# Tuning a minibinder against baculoviral IAP repeat-containing protein 5.1-like

The starting design is a helical minibinder of 78 residues. It lays its first two helices against a largely helical surface of its target, baculoviral IAP repeat-containing protein 5.1-like from Elasmobranchii (sharks and rays). All structures and outcomes here are computed predictions, not laboratory measurements.

Target sequence: MVDHYSWLLESKLMYSYENRLATFRNWPFTECCRCTPENMAKAGFLHCPTENEPDVATCFFCLKELESWEPEDEPWLEHQRHSPACAFLALKADVFDLTVEEFFRLEMERLTLYMKKVAAEQVSAYRESVKAARVKVLENLTNPNPKFYAVGRSNLTES

Starting design: GEEEEAKAEFLAMMKLWKNVKAGAEARGGDSEEAKKLLRRLKDQLYDYAEEHGLEHLTDFIENSAEDEREWRADKRAQ

Structure prediction before any mutation:
Amino acid sequence: MVDHYSWLLESKLMYSYENRLATFRNWPFTECCRCTPENMAKAGFLHCPTENEPDVATCFFCLKELESWEPEDEPWLEHQRHSPACAFLALKADVFDLTVEEFFRLEMERLTLYMKKVAAEQVSAYRESVKAARVKVLENLTNPNPKFYAVGRSNLTES
Amino acid sequence: GEEEEAKAEFLAMMKLWKNVKAGAEARGGDSEEAKKLLRRLKDQLYDYAEEHGLEHLTDFIENSAEDEREWRADKRAQ
């Protein structure tokens, strides 16, 4: 997600069913299935395909990404099963019927979820890079001539 | 520890906020919607900092020249 500004502004527009429906271009399941574009959009999903994965769908609110859909899948139920805490799913009335205060709180939660998801991804990427560096260090220590490294590390390793 | 993880998360959130701000400026985005988005994200940074005892890091949020000019204009209007 390189363009966070565009996502955050455009994702607010995704409270509209019609705007979500419009994202479903070249969705594989259009007829004789339960996971039609209409049902996907009703369940809060956006169509987010990649070159190798034409059926990736992401909830605009909780950001849960689902793929490998089958014709008999019911989008609302799959969303509930995989993201039971999603506040969009918890709405019992149309978003249009919310008070200004209720909508503001919903928006604050949506923005918080996005910030936390991006932050967690950055921290996770950092942790993976540290793991990769440790594997490379361990591979170097199994070098046939490790003598010099053992002495230096016992005396100077700090942090 | 938990303190170092909260600091790392806060810095990542601040980087996100600065990225969003730069994106808004690149698109000529002084629209009311862009201003609301940036304000709400900034409020969440301050809330996170207060919750985790990171108030000493919030100066990095406020030290842009544009934010300071807006703050000074608001003070004079009061």

On the binder's first helix, Met13, Leu16 and Val20 cover a patch that includes the target's His4, Tyr5, Leu8 and Met115. On either side, binder Glu5 and Arg27 form salt bridges with target Arg127 and Asp3, respectively. The second helix brings Leu37, Arg40, Leu41 and Gln44 against a mostly nonpolar stretch from target Phe104 to Met115.

Each mutant is built from and compared with the template, the best-ranked design so far.

## Valine 20 to serine

Binder Val20, in the first helix, rests against the target's His4, Tyr5 and Leu8. With serine here, predicted affinity falls sharply, and the starting design remains the template. The mutant has no reliable placement on the target. A small hydroxyl side chain probably cannot replace valine's nonpolar packing.

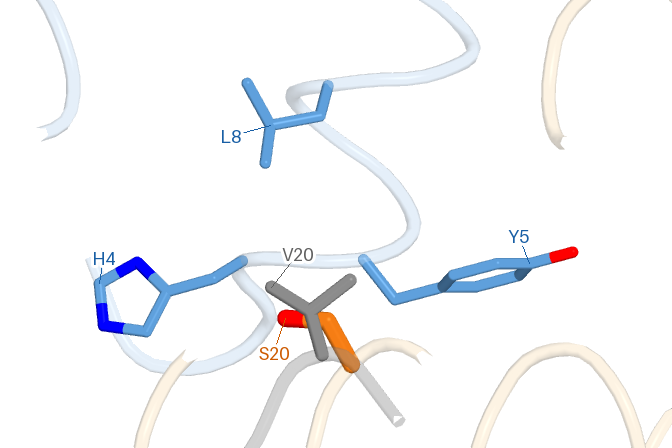
Valine 20 (gray) to serine (orange), laid onto the template's pose, with target His4, Tyr5 and Leu8 in blue. In every panel, a dashed line is a polar contact in that particular model; some don't hold up in repeat predictions, and the text doesn't count them.

## Methionine 13 to tyrosine

Earlier in the same helix, binder Met13 touches target Met115. The tyrosine mutant ranks far worse and is set aside. Its binding position is uncertain, but a rigid ring may fit badly where a flexible chain can bend around its neighbor.

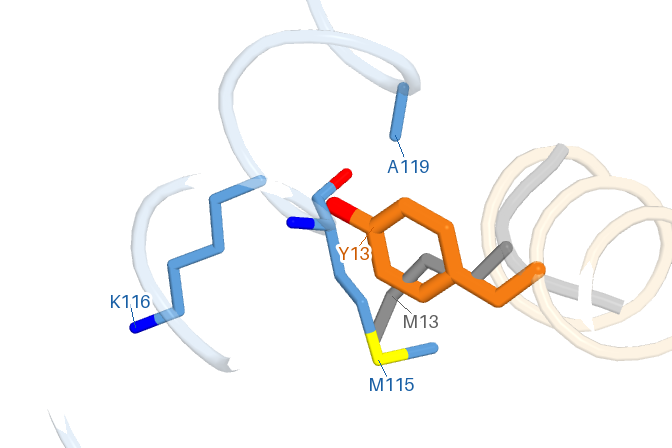
Methionine 13 to tyrosine, overlaid on the template's pose near target Met115, Lys116 and Ala119.

## Valine 20 to asparagine and alanine 24 to leucine

Both binder positions touch target Tyr5, and Val20 also meets His4 and Leu8. The double mutant is a much poorer predicted binder, and no dependable complex emerges. Polarity at position 20 could be costly, as the serine mutant suggests, or leucine could crowd Tyr5. The effects cannot be separated.

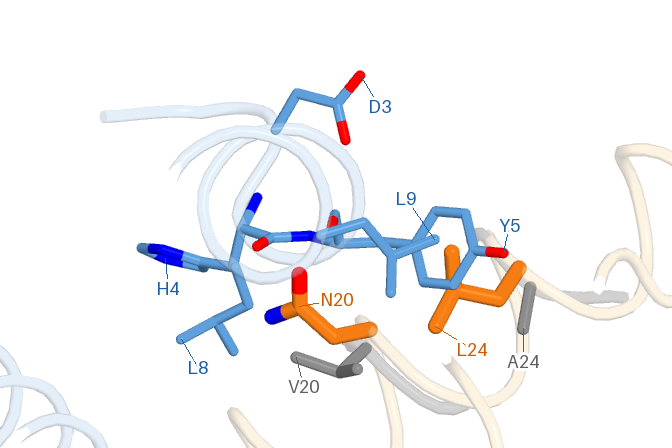
Valine 20 to asparagine and alanine 24 to leucine, placed on the template's pose beside target His4, Tyr5 and Leu8.

## Leucine 41 to methionine

Binder Leu41, in the second helix, contacts only target Met115. With methionine, computed binding goes up greatly, and this mutant becomes the template.

Met41 keeps that contact and also reaches target Leu8 and Leu111, although binder Leu37 and Arg40 lose touch with Leu111. The longer, unbranched chain probably fits better into the nonpolar space between the target's helices.

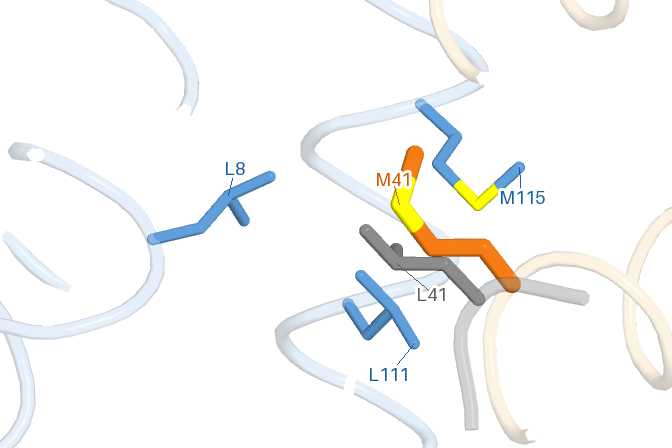
Leucine 41 to methionine, with target Leu8, Leu111 and Met115.

## Arginine 40 to methionine

Neighboring binder Arg40 now lies along target Phe104 and Met108. The change to methionine is predicted to be neutral and is not kept. Met40 retains both partners and adds Glu107, while binder Glu33 and Leu37 pick up contacts nearby. Extra contacts do not guarantee a better rank.

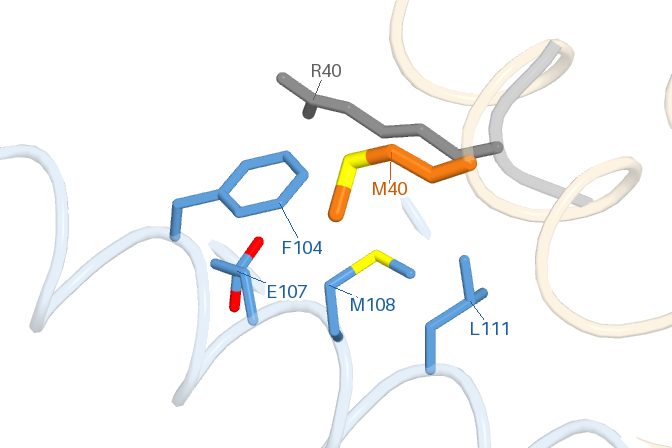
Arginine 40 to methionine, with target Phe104, Glu107, Met108 and Leu111.

## Glutamate 5 to tryptophan and leucine 16 to tyrosine

In the first helix, binder Glu5 pairs with target Arg127, while Leu16 nestles among target His4, Tyr114, Met115 and Val118. Together, the changes are predicted to be strongly deleterious, and the mutant cannot be placed with confidence. Removing the salt bridge, putting a bulky ring with a hydroxyl into leucine's niche, or both could be responsible.

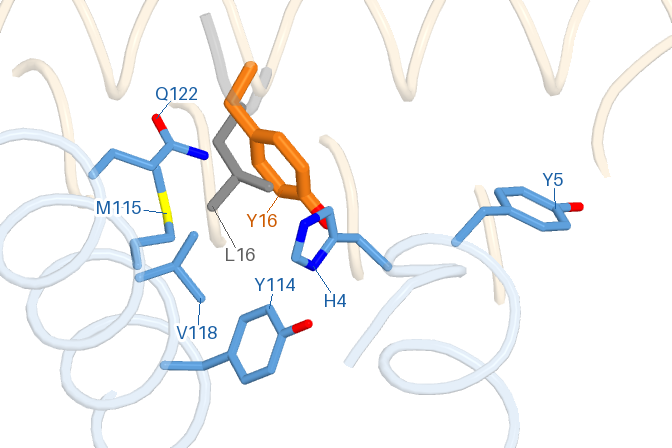
Leucine 16 to tyrosine, superimposed on the template's pose among target His4, Tyr114, Met115 and Val118.

## Leucine 16 to arginine

Here binder Leu16 changes alone, in the same niche beside target Tyr114 and Val118. Computed binding goes down steeply. There is no trustworthy pose to inspect, but burying a long, charged side chain among mostly nonpolar neighbors is likely to be costly.

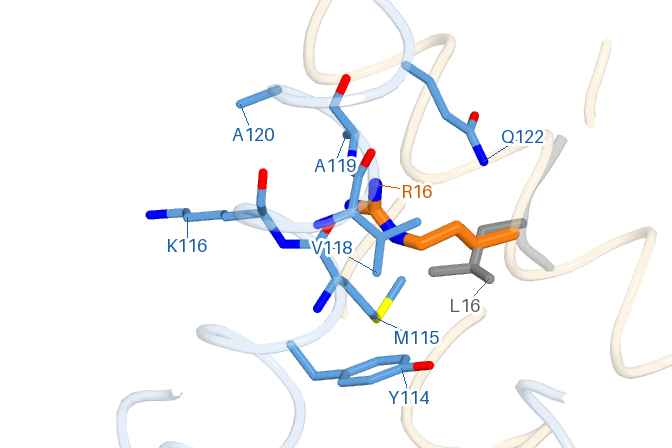
Leucine 16 to arginine, laid onto the template's pose near target Tyr114, Met115 and Val118.

## Leucine 16 to alanine and serine 64 to aspartate

Binder Leu16 fills its niche against target Met115, whereas Ser64, in the fourth helix, has no consistent target contact. This mutant ranks far worse, and its placement is unresolved. Lost packing at position 16 is a plausible cause, though the new charge at position 64 may contribute.

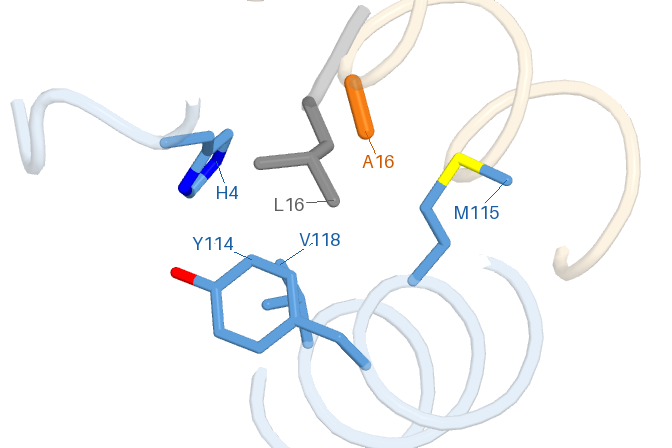
Leucine 16 to alanine, with target His4, Tyr114, Met115 and Val118.

## Arginine 27 to phenylalanine

Late in the first helix, binder Arg27 forms a salt bridge with target Asp3, leans on Tyr5 and hydrogen-bonds to Ser6. The phenylalanine mutant is a far poorer predicted binder, with no convincing bound arrangement. A ring might still lie against Tyr5, but it can make neither polar interaction, which probably explains the loss.

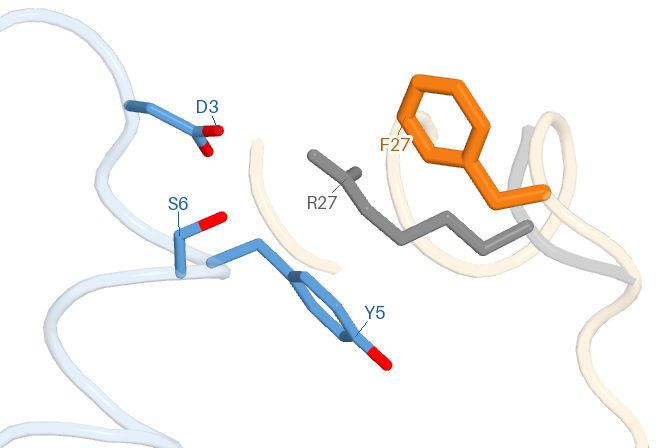
Arginine 27 to phenylalanine, overlaid on the template's pose with target Asp3, Tyr5 and Ser6.

## Leucine 37 to phenylalanine

Binder Leu37, in the second helix, meets target Leu8 and Leu9. With phenylalanine, predicted affinity falls a long way, so the template still carries only the Met41 change. The modelled complex is too uncertain to show new contacts. Since both residues are hydrophobic, the ring's size or shape is the likely problem.

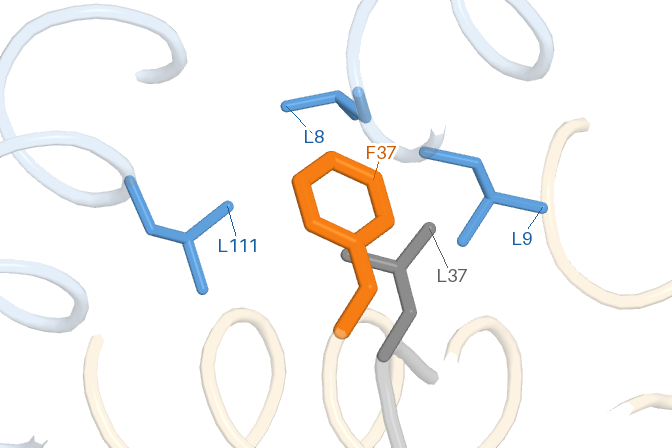
Leucine 37 to phenylalanine, placed on the template's pose beside target Leu8, Leu9 and Leu111.

## Glutamine 44 to valine

Farther along that helix, binder Gln44 touches target Leu111 and Met115 and hydrogen-bonds to Thr112. The valine mutant is a better predicted binder and becomes the template.

Val44 gives up the hydrogen bond and sits against Thr112 and Met115, while binder Leu37 regains target Leu111. A compact nonpolar group may suit this surface better than an amide, which must shed water to be buried.

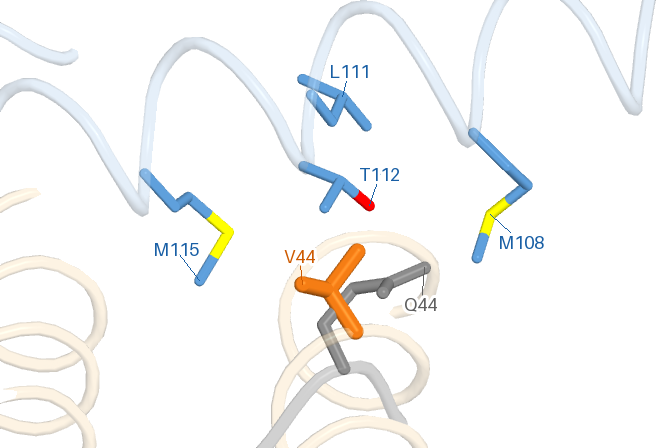
Glutamine 44 to valine, with target Met108, Leu111, Thr112 and Met115.

## Leucine 16 to phenylalanine

Binder Leu16 still contacts target His4, Tyr114, Met115 and Val118. The phenylalanine mutant ranks worse, so leucine stays.

Phe16 keeps those partners and adds Leu8. Binder Val20 also gains Leu8 but loses His4 and Tyr5. The ring seems to satisfy the niche's nonpolar character while disturbing the packing next door.

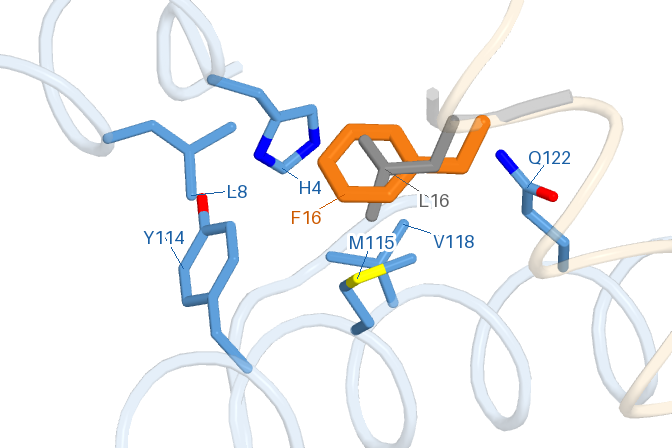
Leucine 16 to phenylalanine, among target His4, Leu8, Tyr114, Met115 and Val118.

## Valine 20 to phenylalanine and tyrosine 48 to tryptophan

In this template, binder Val20 touches target His4 and Tyr5, and Tyr48, in the second helix, touches target Lys116. With both enlarged, computed binding goes down sharply.

Trp48 stays on Lys116. Phe20 extends to target Leu8, which binder Met41 no longer reaches. The ring may displace useful packing, but neither change is tested alone.

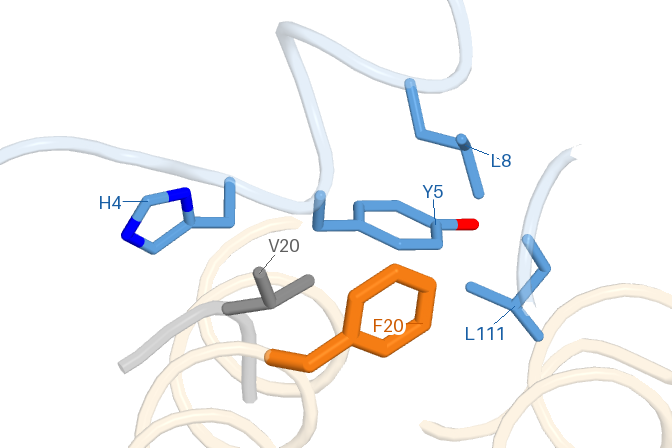
Valine 20 to phenylalanine, with target His4, Tyr5, Leu8 and Leu111.

## Arginine 40 to lysine

Binder Arg40 lies across target Phe104, Met108 and Leu111, close to the like charge of Lys12. With lysine, predicted affinity is essentially unchanged, and arginine is retained.

Lys40 remains near Lys12 and keeps Phe104 and Met108. Taken with the methionine mutant, this suggests that a long chain's nonpolar stem matters more here than its tip.

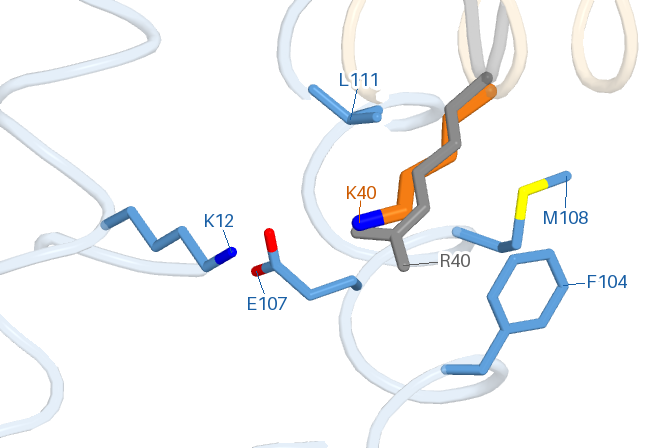
Arginine 40 to lysine, near target Lys12, Phe104, Met108 and Leu111.

## Lysine 36 to leucine and aspartate 74 to arginine

Neither binder Lys36, in the second helix, nor Asp74, in the fourth, touches the target consistently. The pair of changes is predicted to be beneficial, and both enter the template.

Leu36 still has no regular partner, but Arg74 reaches target Phe104. Binder Met13 also gains target Lys116, and binder Glu33 gains Leu9. Arginine may widen the interface and leucine may steady its helix, so the credit belongs to the pair.

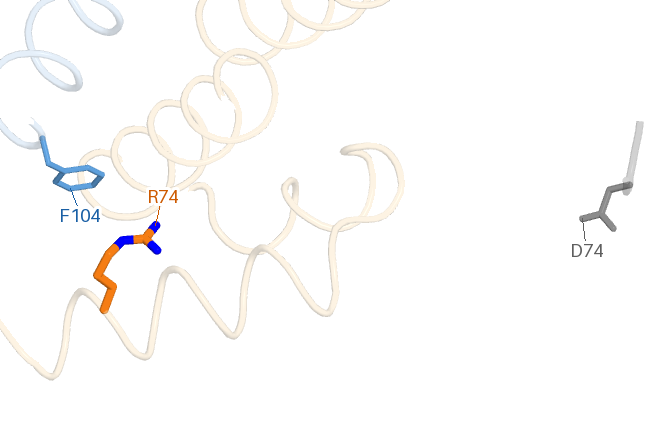
Aspartate 74 to arginine beside target Phe104, with the previous binder laid onto the new pose.

## Alanine 34 to tryptophan and aspartate 43 to methionine

In the second helix, binder Ala34 touches target Tyr5, and Asp43 touches target Met108. The double mutant is a poorer predicted binder and is not carried forward.

Both new side chains keep those partners, and binder Arg74 gains a salt bridge to target Glu101. However, binder Leu37 loses Tyr5, and Arg40 loses Met108 and Leu111. The added bulk may loosen neighboring packing.

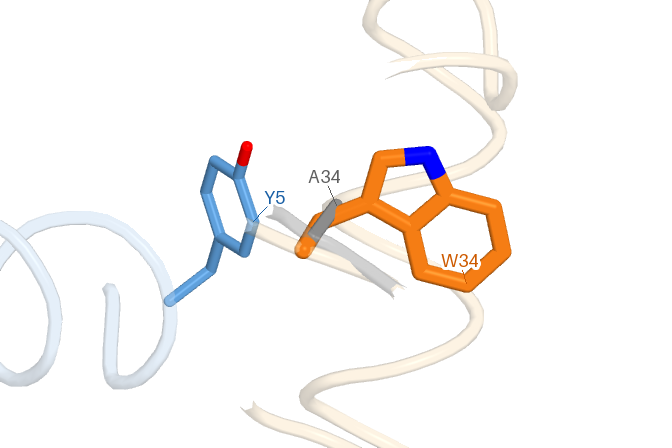
Alanine 34 to tryptophan, with target Tyr5.

## The final design

The best design overall combines leucine 41 to methionine, glutamine 44 to valine, lysine 36 to leucine and aspartate 74 to arginine. It ranks far better than the start, and its interface is predicted with confidence.

Final sequence: GEEEEAKAEFLAMMKLWKNVKAGAEARGGDSEEAKLLLRRMKDVLYDYAEEHGLEHLTDFIENSAEDEREWRARKRAQ

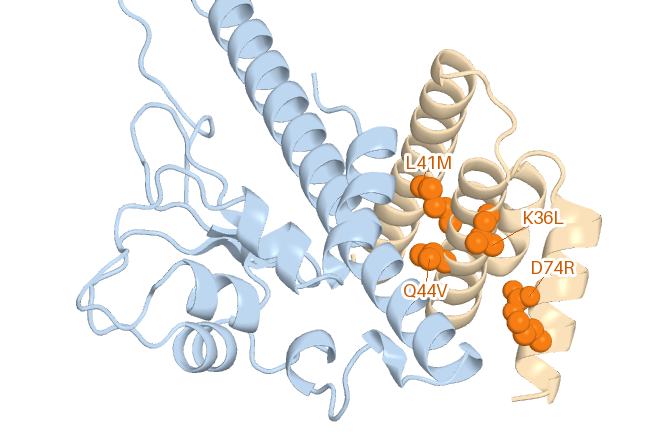
The whole final complex, with the target pale blue, the binder pale orange and the side chains that differ from the start as orange spheres.

## What this target wants from a binder

The predictions favor closely fitted nonpolar side chains over the target's Tyr5, Leu8, Leu111 and Met115. On the binder, that means leucine at 16 and 37, compact valine at 20 and 44, and flexible methionine at 13 and 41.

At the edge, they favor keeping binder Arg27 for its polar bonds to target Asp3 and Ser6. Position 40 accepts arginine, lysine or methionine. Leu36 and Arg74 are favored together, with the arginine reaching target Phe104. Binder Glu5 retains its salt bridge to Arg127, though its separate value is untested.

The predictions argue against aromatic rings at binder positions 13, 16, 27 and 37, a positive charge at 16, and a small polar residue at 20. On this surface, they favor side chains that fill the available space without displacing their neighbors.